# Shaping an antibody Fv against a nuclear transport factor 2 family protein

A lysine on a loop, flanked by acidic neighbours, is the landmark of this site on a nuclear transport factor 2 family protein from Flavobacteriaceae. The light chain of the starting antibody Fv gathers around it. None of the binders described here has been made or assayed; all structures and binding effects are predictions.

Target: MSYKDLVTDFLYSEYYKDKSVFKDFVHPKLELNWNSSDGFLKLDFDGFFEMVQNMGKTFVALTPEFSHIFAENNKVCVRFTYHVETLEHEESLPLAHFMSIWEVEDEKIRKGFLMSHAADDSVDNIFSYIEN

Starting Fv: VH: QVQLQQSDAELVKPGASVKISCKASGYTGTVFAMHWAKQKPEQGLEWIGYIVINVGYAKYNEKFKGKATLTADKSSSTAYMQLNSLTSEDSAVYFCKRGALRHWGQGTTLTVSS VL: DIQMTQSPASLSVSVGETVTITCRASENINDFLAWYQQKQGKSPQLLVYAADKLADGVPSRFSGSGSGTQYSLKINSLQSEDFGSYYCQHYRRFPYTFGGGTRLEIK

Predicted complex (target, then binder):
């Protein structure tokens, strides 16, 4: 499995709802650096799982939409939007936009460097994540 | 209102292949998963897999790998399920379904007989 | 795979009675549990999601409960239109497996 395939499968997985799925993809020595409009978080394995489990309680599904994915050695760059299916909505809606770098070690996510902000519903912002 | 329209019932011979369609309408979102399920009389429901319409990413129940192939046409919002090497065990009603929980298609009955 | 064990397989009951259908998951599914009703010849329809939340338009005589590995659907004061089949489904991780179903017949 290529590094790109591993990161793709991780982002499409239910890691946010299921600890066994999370353990299949995430290295026990995870180091995640996440800059969002709400500030900076540095998370380890337990911290990352706890945060995504809390977010996932209100989601039925998260689905990524990639604008770009490429790899150099064990580093995978992904620019994507997460779309969320919630309990209240029939349509999947954009949740957040990400620029991310993932580092793979021992066939698992060892490090992550994320920048994100909450999605807005403006047409121009949404379409910047969809290639024309 | 999301509506799902599936293709008509099929009668086919063992060993053949069939392609079942599911057209979504009333939905204007960019990205969603179309799920598929199988129902045999007296045996209940089985989840087959899903495909993300706008992207083409597909995930399968291991039981159906090699049996089912999921594809999609973004421009017409139509998902397809191809079933290969048909046997009588494949005779069932097949449903498409938008998202994990809601909006089932009307079902497509597949009959495999000699 | 997470397996769902649903019981009973069938019930014959009178209008006005209270019915409880159960699903047991082979592992904790964290309330990622849905219930469906299916009338003969029709598609399943969502009744309950997140173990205990009613879908829009579902009568209040339906309720879901449970947590962890044990979940129930209760129908109070059964009406003649409630006959049909009922299925649980978890949606915690793939594959999203269903319970074996419960056929509800009105006496």
């Amino acid at each position: 499995m290529s590094y790109k395939d591993l990161v793709t499968d991780f982002l499409y997985s239910e890691y946010y709802k299921d600890k066994s799925v999370f353990k299949d993809f995430v290295h026990p020595k995870l180091e995640l650096n996440w800059n969002s409009s709400d500030g900076f978080l540095k998370l380890d394995f337990d911290g990352f799982f706890e945060m995504v489990q809390n977010m996932g309680k209100t989601f039925v599904a998260l689905t990524p939409e990639f604008s770009h994915i490429f790899a150099e050695n064990n580093k995978v760059c992904v620019r994507f939007t997460y779309h969320v299916e919630t309990l209240e909505h029939e349509e999947s809606l954009p949740l957040a936009h990400f620029m991310s770098i993932w580092e793979v070690e021992d066939e698992k996510i060892r490090k992550g460097f994320l920048m994100s902000h909450a999605a807005d519903d403006s047409v121009d912002n949404i379409f910047s994540y969809i290639e024309n | 209102q999301v509506q799902l329209q599936q293709s008509d019932a099929e009668l086919v011979k063992p060993g053949a292949s069939v392609k079942i369609s599911c057209k979504a309408s009333g939905y204007t979102g960019t990205v969603f998963a179309m799920h598929w399920a199988k129902q045999k009389p007296e045996q209940g429901l089985e989840w087959i897999g899903y495909i993300v319409i706008n992207v083409g990413y597909a995930k399968y129940n291991e039981k159906f790998k090699g049996k089912a192939t999921l594809t999609a046409d973004k421009s017409s919002s139509t998902a397809y399920m191809q079933l290969n090497s048909l046997t009588s065990e494949d005779s069932a009603v097949y449903f498409c379904k938008r998202g994990a929980l809601r909006h089932w298609g009307q079902g497509t009955t597949l009959t495999v007989s000699s | 795979d997470i397996q769902m064990t649903q019981s009973p397989a069938s019930l014959s009951v009178s209008v006005g009675e209270t019915v409880t259908i159960t699903c047991r998951a082979s592992e904790n599914i964290n309330d990622f549990l849905a219930w469906y009703q299916q009338k003969q010849g029709k598609s399943p329809q969502l009744l309950v999601y997140a173990a205990d939340k009613l879908a829009d338009g579902v009568p209040s005589r339906f309720s879901g409960s449970g947590s962890g590995t044990q979940y129930s659907l209760k129908i109070n004061s059964l009406q003649s239109e409630d006959f049909g089949s009922y299925y649980c489904q978890h949606y915690r991780r793939f594959p999203y497996t269903f319970g074996g179903g419960t056929r509800l017949e009105i006496k």

Binder residues carry H: for the heavy chain or L: for the light chain, and unprefixed residues belong to the target. Numbering is sequential along each chain, not an antibody scheme. Each design is built on and compared with the incumbent, the best design so far, and its replacements carry forward only if it takes that place.

## Design 1: H:H103N

Q: H:His103 in CDR-H3 rests against Glu90 and hydrogen-bonds to it. What does asparagine do here?

A: Computed binding is about unchanged, and the incumbent stays. H:Asn103 only grazes Glu90, and L:Arg93 loses its bond to Ser20, which suggests that neither contact is essential.

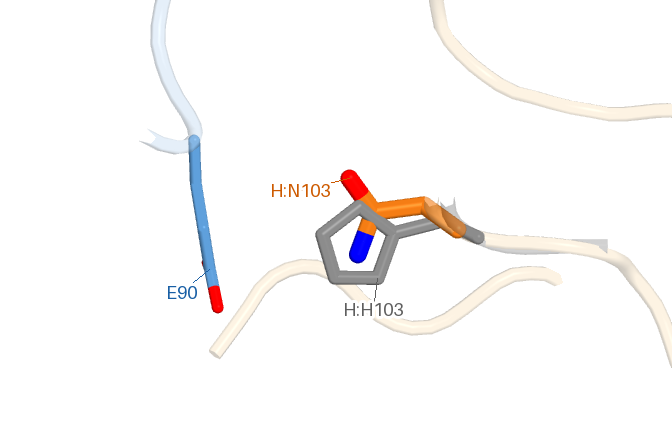
H:H103N beside Glu90, with the old side chain gray, the new one orange and the target blue. Here and below, any dashes link polar atoms that lie close in one sampled model; only those that persist from model to model count as bonds in the text.

## Design 2: H:Y57E and L:F94Y

Q: H:Tyr57 in CDR-H2 lies against the helix residues Thr8 and Tyr12 and hydrogen-bonds to Asp9. L:Phe94 in CDR-L3 touches Glu14. How do glutamate and tyrosine compare?

A: The design ranks far worse and is dropped. It yields no reliable pose from which to read contacts. Putting a negative charge near Asp9 in place of a ring is a plausible cause, though the replacements are not separated.

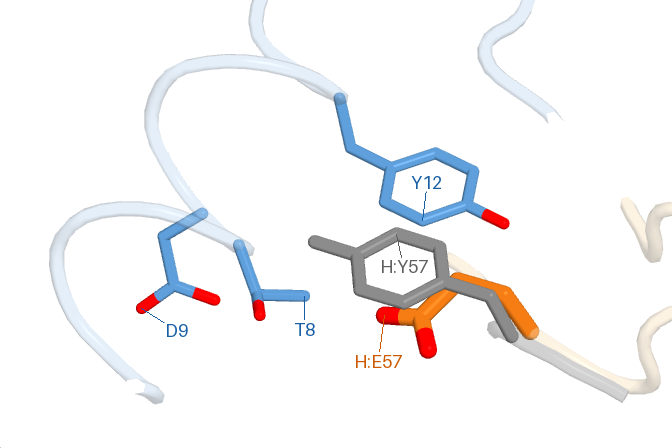
H:Y57E with Thr8, Asp9 and Tyr12.

## Design 3: H:T28S and L:R93N

Q: H:Thr28 in CDR-H1 skims Glu91. L:Arg93 in CDR-L3 lies across Glu14, Asp18 and Val21, with a salt bridge to Asp18 and a hydrogen bond to Ser20. What follows when both shrink?

A: Computed binding goes down, so neither is kept. H:Ser28 gains hydrogen bonds to Glu91, but L:Asn93 manages only a hydrogen bond to Asp18. Losing a long, positive side chain over this acidic patch may outweigh the gain.

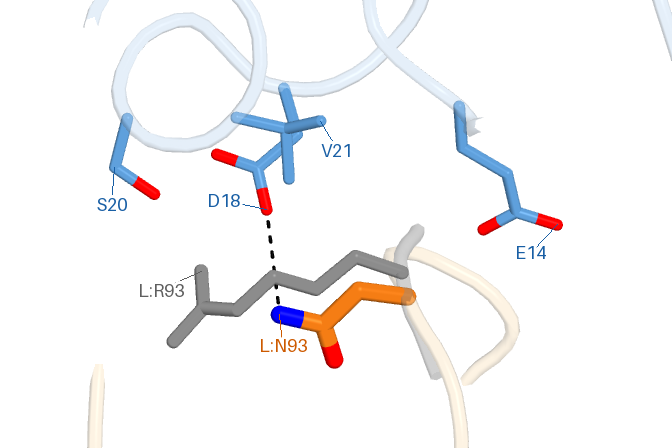
L:R93N with Glu14, Asp18, Ser20 and Val21.

## Design 4: L:Y96H

Q: L:Tyr96 in CDR-L3 hydrogen-bonds to Glu14 and Lys17. How does histidine fare?

A: It scores level with the incumbent and is not adopted. L:His96 holds Glu14 but releases Lys17, while H:Val52 gains contact with Tyr12. The lost bond seems either minor or compensated.

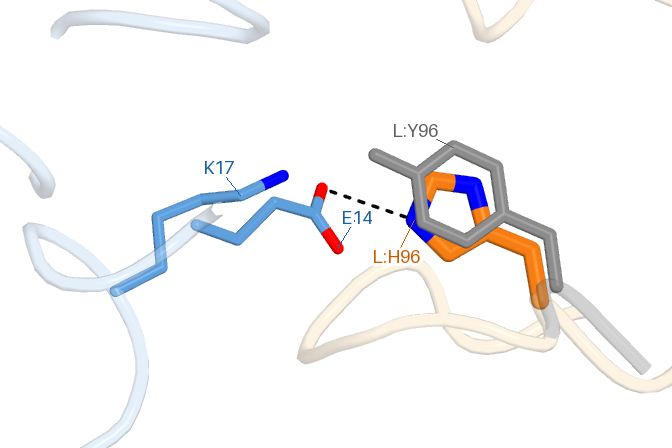
L:Y96H with Glu14 and Lys17.

## Design 5: H:G29S and L:F32Y

Q: H:Gly29 in CDR-H1 hardly reaches Glu91, and L:Phe32 in CDR-L1 leans on Lys17. What do serine and tyrosine change?

A: They are predicted to improve binding, giving a new incumbent. The H:Ser29 backbone hydrogen-bonds to Glu91. L:Tyr32 stays on Lys17 and bonds to the Gly56 backbone, while L:Arg93 lets go of Ser20. Replacing a flexible glycine may steady CDR-H1, but neither replacement can take the credit alone.

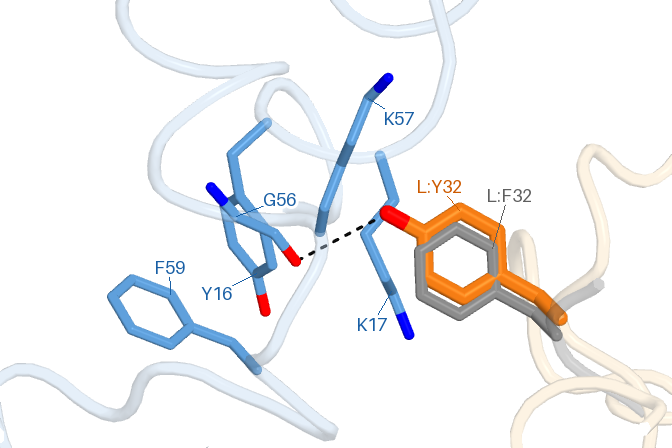
L:F32Y with Lys17, Gly56 and neighbouring target residues.

## Design 6: L:R92N

Q: L:Arg92 in CDR-L3 forms a salt bridge with Asp18 and hydrogen-bonds to the Lys17 backbone. What happens with a shorter, neutral side chain?

A: Computed binding goes up, and the replacement is kept. L:Asn92 sits against Asp18 and hydrogen-bonds to it. L:Asn30 now bonds to the Lys17 backbone, and H:Arg102 to the His89 backbone. The compact amide may let the loops settle enough to repay the lost salt bridge.

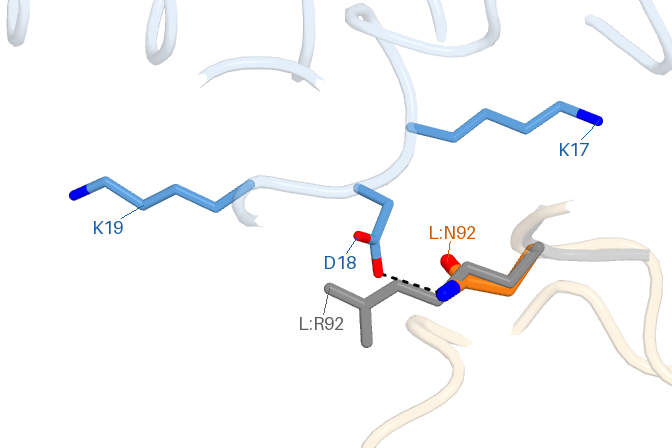
L:R92N with Lys17, Asp18 and Lys19.

## Design 7: H:R102K and L:N92Y

Q: H:Arg102 in CDR-H3 touches Leu87 and hydrogen-bonds to the backbones of Leu87 and His89. L:Asn92 holds Asp18. How do lysine and tyrosine perform?

A: The pair is predicted to impair binding severely and is discarded. H:Lys102 bonds to the Thr86 and His89 backbones. L:Tyr92 bonds to Asp18 and to the Lys17 backbone, which L:Asn30 releases. Bulk at L:92 or loss of arginine's broad hydrogen-bonding head may matter, but the contacts do not explain so large a drop.

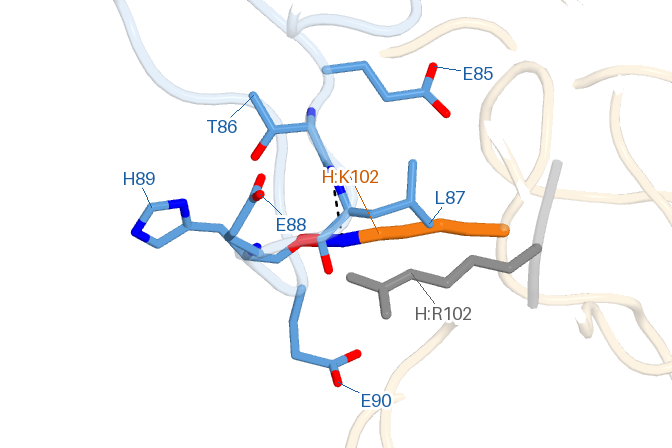
H:R102K along the target stretch from Glu85 to Glu90.

## Design 8: H:F32Y and H:V55D

Q: H:Phe32 in CDR-H1 just brushes Ser92, as H:Val55 in CDR-H2 does Tyr12. What comes of making both more polar?

A: The design ranks better and becomes the incumbent. H:Asp55 hydrogen-bonds to Tyr12, while H:Tyr32 remains marginal. A carboxylate is a good partner for a tyrosine hydroxyl, so this bond may contribute, although it is not tested alone.

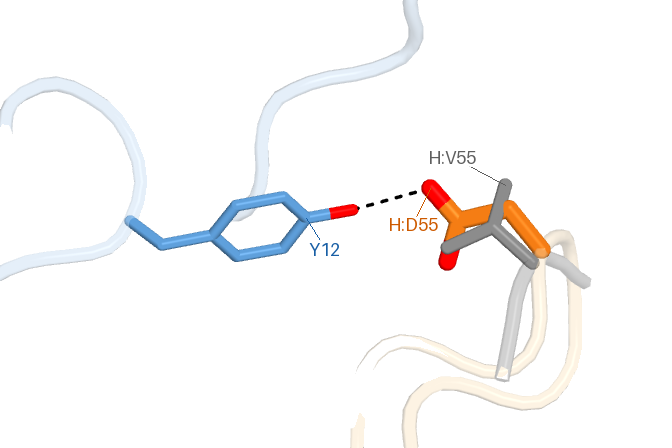
H:V55D with Tyr12.

## Design 9: L:Y32F and L:F94Y

Q: L:Tyr32 rests on Lys17 and bonds to the Gly56 backbone, while L:Phe94 now scarcely meets Glu14. What if one loses a hydroxyl and the other gains one?

A: The ranking hardly moves, and the incumbent remains. L:Phe32 keeps only its Lys17 contact, while L:Tyr94 presses against Glu14 and bonds to it through its own backbone. The effects may cancel, or both may be small.

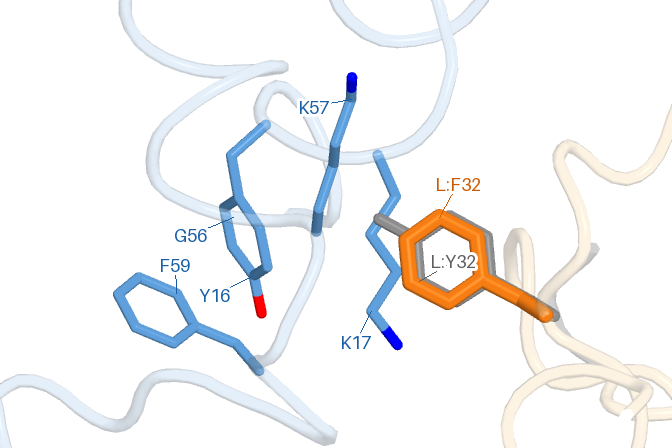
L:Y32F with Lys17, Gly56 and neighbouring target residues.

## Design 10: H:V52I and H:Y57F

Q: H:Val52 in CDR-H2 touches Tyr12 and Thr63. H:Tyr57 covers Thr8 and Tyr12 and bonds to Asp9. How do more hydrophobic relatives compare?

A: Predicted binding holds steady, and neither is retained. H:Ile52 meets the same partners, while H:Phe57 keeps only Tyr12. A ring against Tyr12 may matter more than the bond to Asp9.

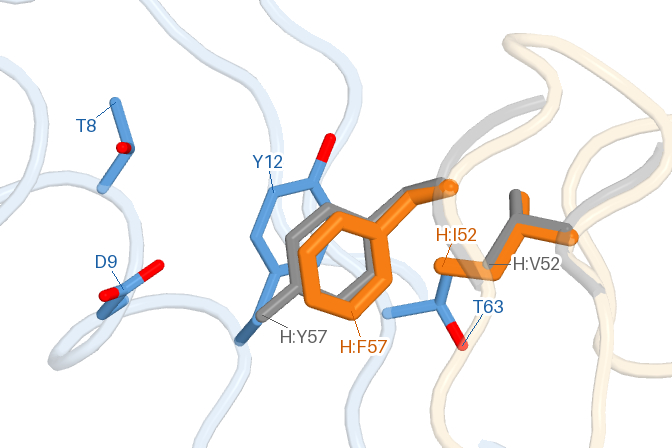
H:Y57F and H:V52I with Thr8, Asp9, Tyr12 and Thr63.

## Design 11: H:N54H and L:R93K

Q: H:Asn54 in CDR-H2 now only skims Glu65. L:Arg93 lies on Asp18 and Val21, salt-bridged to the former. What do histidine and lysine bring?

A: The design ties with the incumbent, which stays. H:His54 rests against Glu65. L:Lys93 keeps the packing but exchanges the salt bridge for a hydrogen bond to Ser20. Either long, positive side chain appears acceptable here.

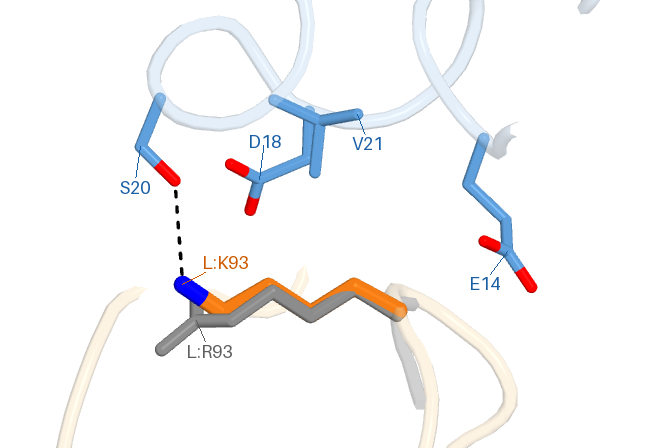
L:R93K with Glu14, Asp18, Ser20 and Val21.

## Design 12: H:G26E and H:S29R

Q: H:Gly26 in CDR-H1 grazes Glu91, and the H:Ser29 backbone bonds to it. What is the effect of charges at these positions?

A: Computed binding is much the same, so the pair is set aside. H:Glu26 stays peripheral, and H:Arg29 lightly brushes Glu91 through Pro94. The backbone bonds from H:28 and H:29 to Glu91 disappear, suggesting that this edge tolerates rearrangement.

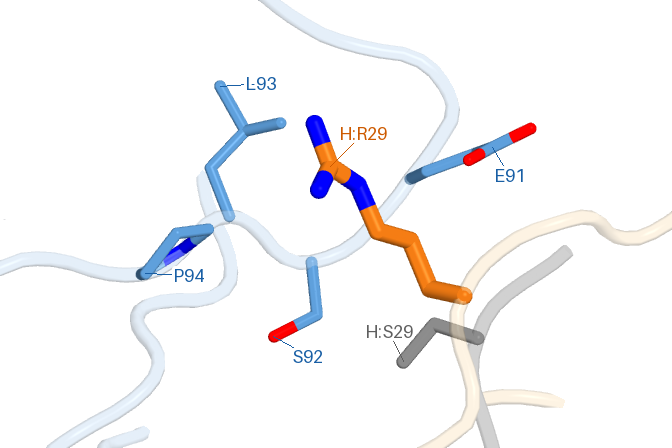
H:S29R with Glu91, Ser92, Leu93 and Pro94.

## Design 13: H:A33K and H:V52N

Q: H:Ala33 in CDR-H1 has no lasting contact with the target, while H:Val52 touches Tyr12 and Thr63. How do lysine and asparagine fare?

A: They are predicted to stabilize the complex, and both carry forward. H:Lys33 lies against Thr63 and hydrogen-bonds to the Leu62 backbone. H:Asn52 touches and bonds to Tyr12, and H:Arg98 gains a salt bridge with Glu91. The replacements may cooperate, with lysine taking over Thr63 as asparagine gives Tyr12 a polar partner.

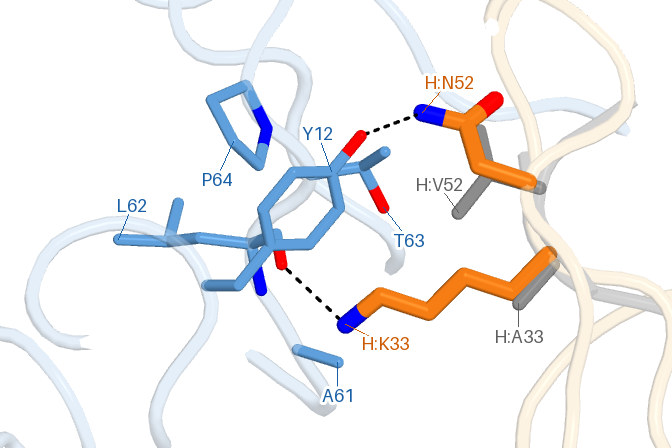
H:V52N and H:A33K with Tyr12, Leu62, Thr63 and neighbouring target residues.

## Design 14: H:Y27I

Q: H:Tyr27 in CDR-H1 leans on Glu91. What does a branched aliphatic side chain do instead?

A: It ranks about equal, leaving the incumbent in place. H:Ile27 also rests on Glu91, so this contact apparently needs no ring.

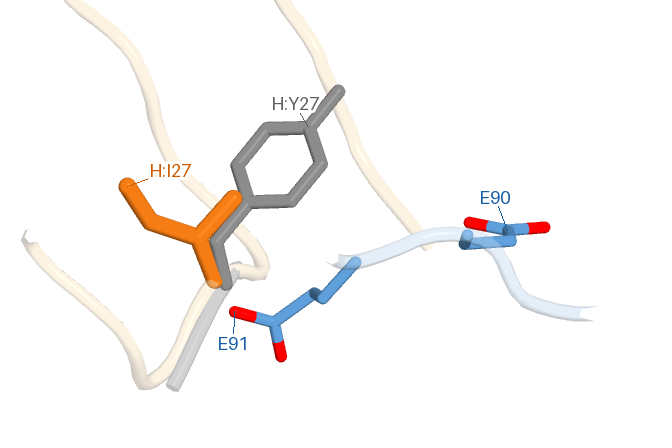
H:Y27I with Glu90 and Glu91.

## Design 15: H:T28Y and L:Y91E

Q: H:Thr28 now hydrogen-bonds to Glu91 through backbone and side chain. L:Tyr91 in CDR-L3 covers Val60, and its backbone bonds to Lys17. What follows from tyrosine and glutamate?

A: The design scores below the incumbent and is dropped. Both backbone bonds survive, but H:Tyr28 trades its side-chain bond for packing, and L:Glu91 leaves Val60. Elsewhere, L:Leu46 loses Leu87 and L:Tyr96 its bond to Lys17. A carboxylate probably suits nonpolar Val60 poorly, though either replacement could be responsible.

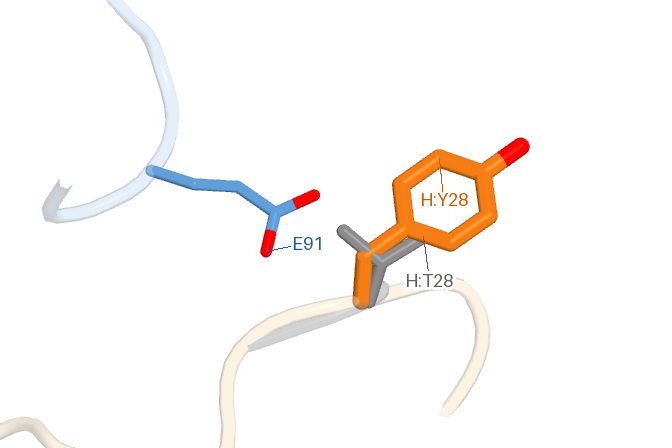
H:T28Y with the target's Glu91.

## Design 16: H:Y57N and L:Y49L

Q: H:Tyr57 contacts Thr8, Asp9 and Tyr12, and the framework residue L:Tyr49 lies against Leu87. What happens when both rings are replaced?

A: The change is predicted to destabilize the complex and is not kept. H:Asn57 touches only Tyr12, and L:Leu49 still meets Leu87. H:Arg102 shifts from Leu87 and His89 to Thr86 and Glu90, and H:Arg98 loses its bond to the Glu90 backbone. Reduced aromatic surface at either position, or the disturbed CDR-H3, could account for this.

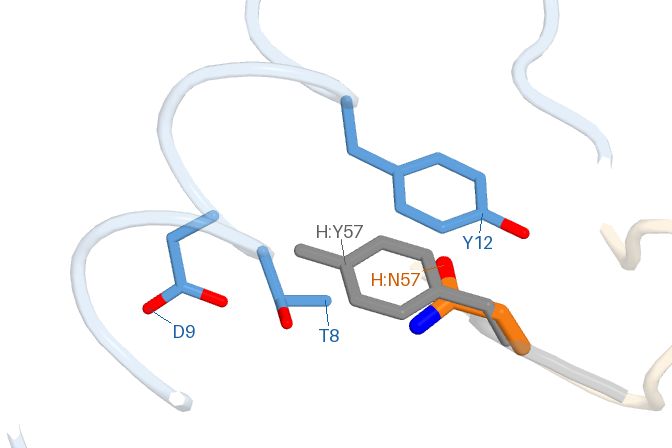
H:Y57N with Thr8, Asp9 and Tyr12.

## The final design

Design 13 is the overall best. It carries H:G29S, H:F32Y, H:A33K, H:V52N, H:V55D, L:F32Y and L:R92N, ranks far better than the start, and has a confidently predicted interface.

Final Fv: VH: QVQLQQSDAELVKPGASVKISCKASGYTSTVYKMHWAKQKPEQGLEWIGYININDGYAKYNEKFKGKATLTADKSSSTAYMQLNSLTSEDSAVYFCKRGALRHWGQGTTLTVSS VL: DIQMTQSPASLSVSVGETVTITCRASENINDYLAWYQQKQGKSPQLLVYAADKLADGVPSRFSGSGSGTQYSLKINSLQSEDFGSYYCQHYNRFPYTFGGGTRLEIK

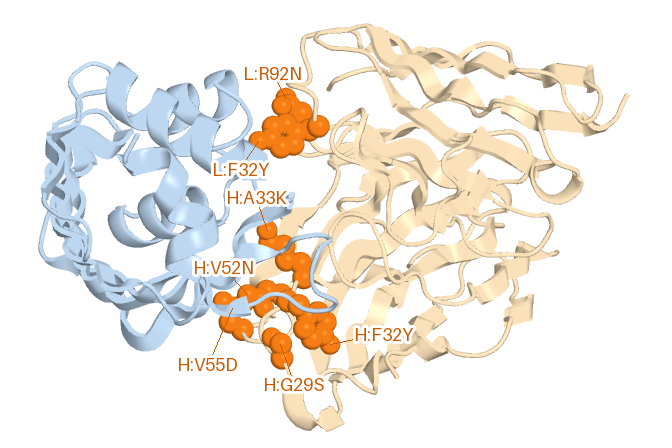
The final complex, with the target pale blue, the binder pale orange and side chains that differ from the start as orange spheres.

## What this target wants from a binder

Around Tyr12, the predictions favor an aromatic ring at H:57 together with the hydrogen-bonding partners H:Asn52 and H:Asp55, while H:Lys33 reaches Leu62 and Thr63. These preferences come from paired replacements, so individual shares are uncertain.

Around Lys17 and Asp18, they favor compact asparagine at L:92, the only gain traced to a single replacement. The better-ranked designs also keep a long, positive side chain at L:93 and rings at L:32, L:91, L:94 and L:96. Along the loop from Leu87 to Glu91, they retain H:Arg98 and H:Arg102 bonded to the target backbone and L:Tyr49 against Leu87. Positions H:26, H:27, H:54 and H:103 appear more forgiving.

The predictions argue against acids at H:57 or L:91, asparagine at H:57 or L:93, and the combination of H:Lys102 with a bulky L:Tyr92.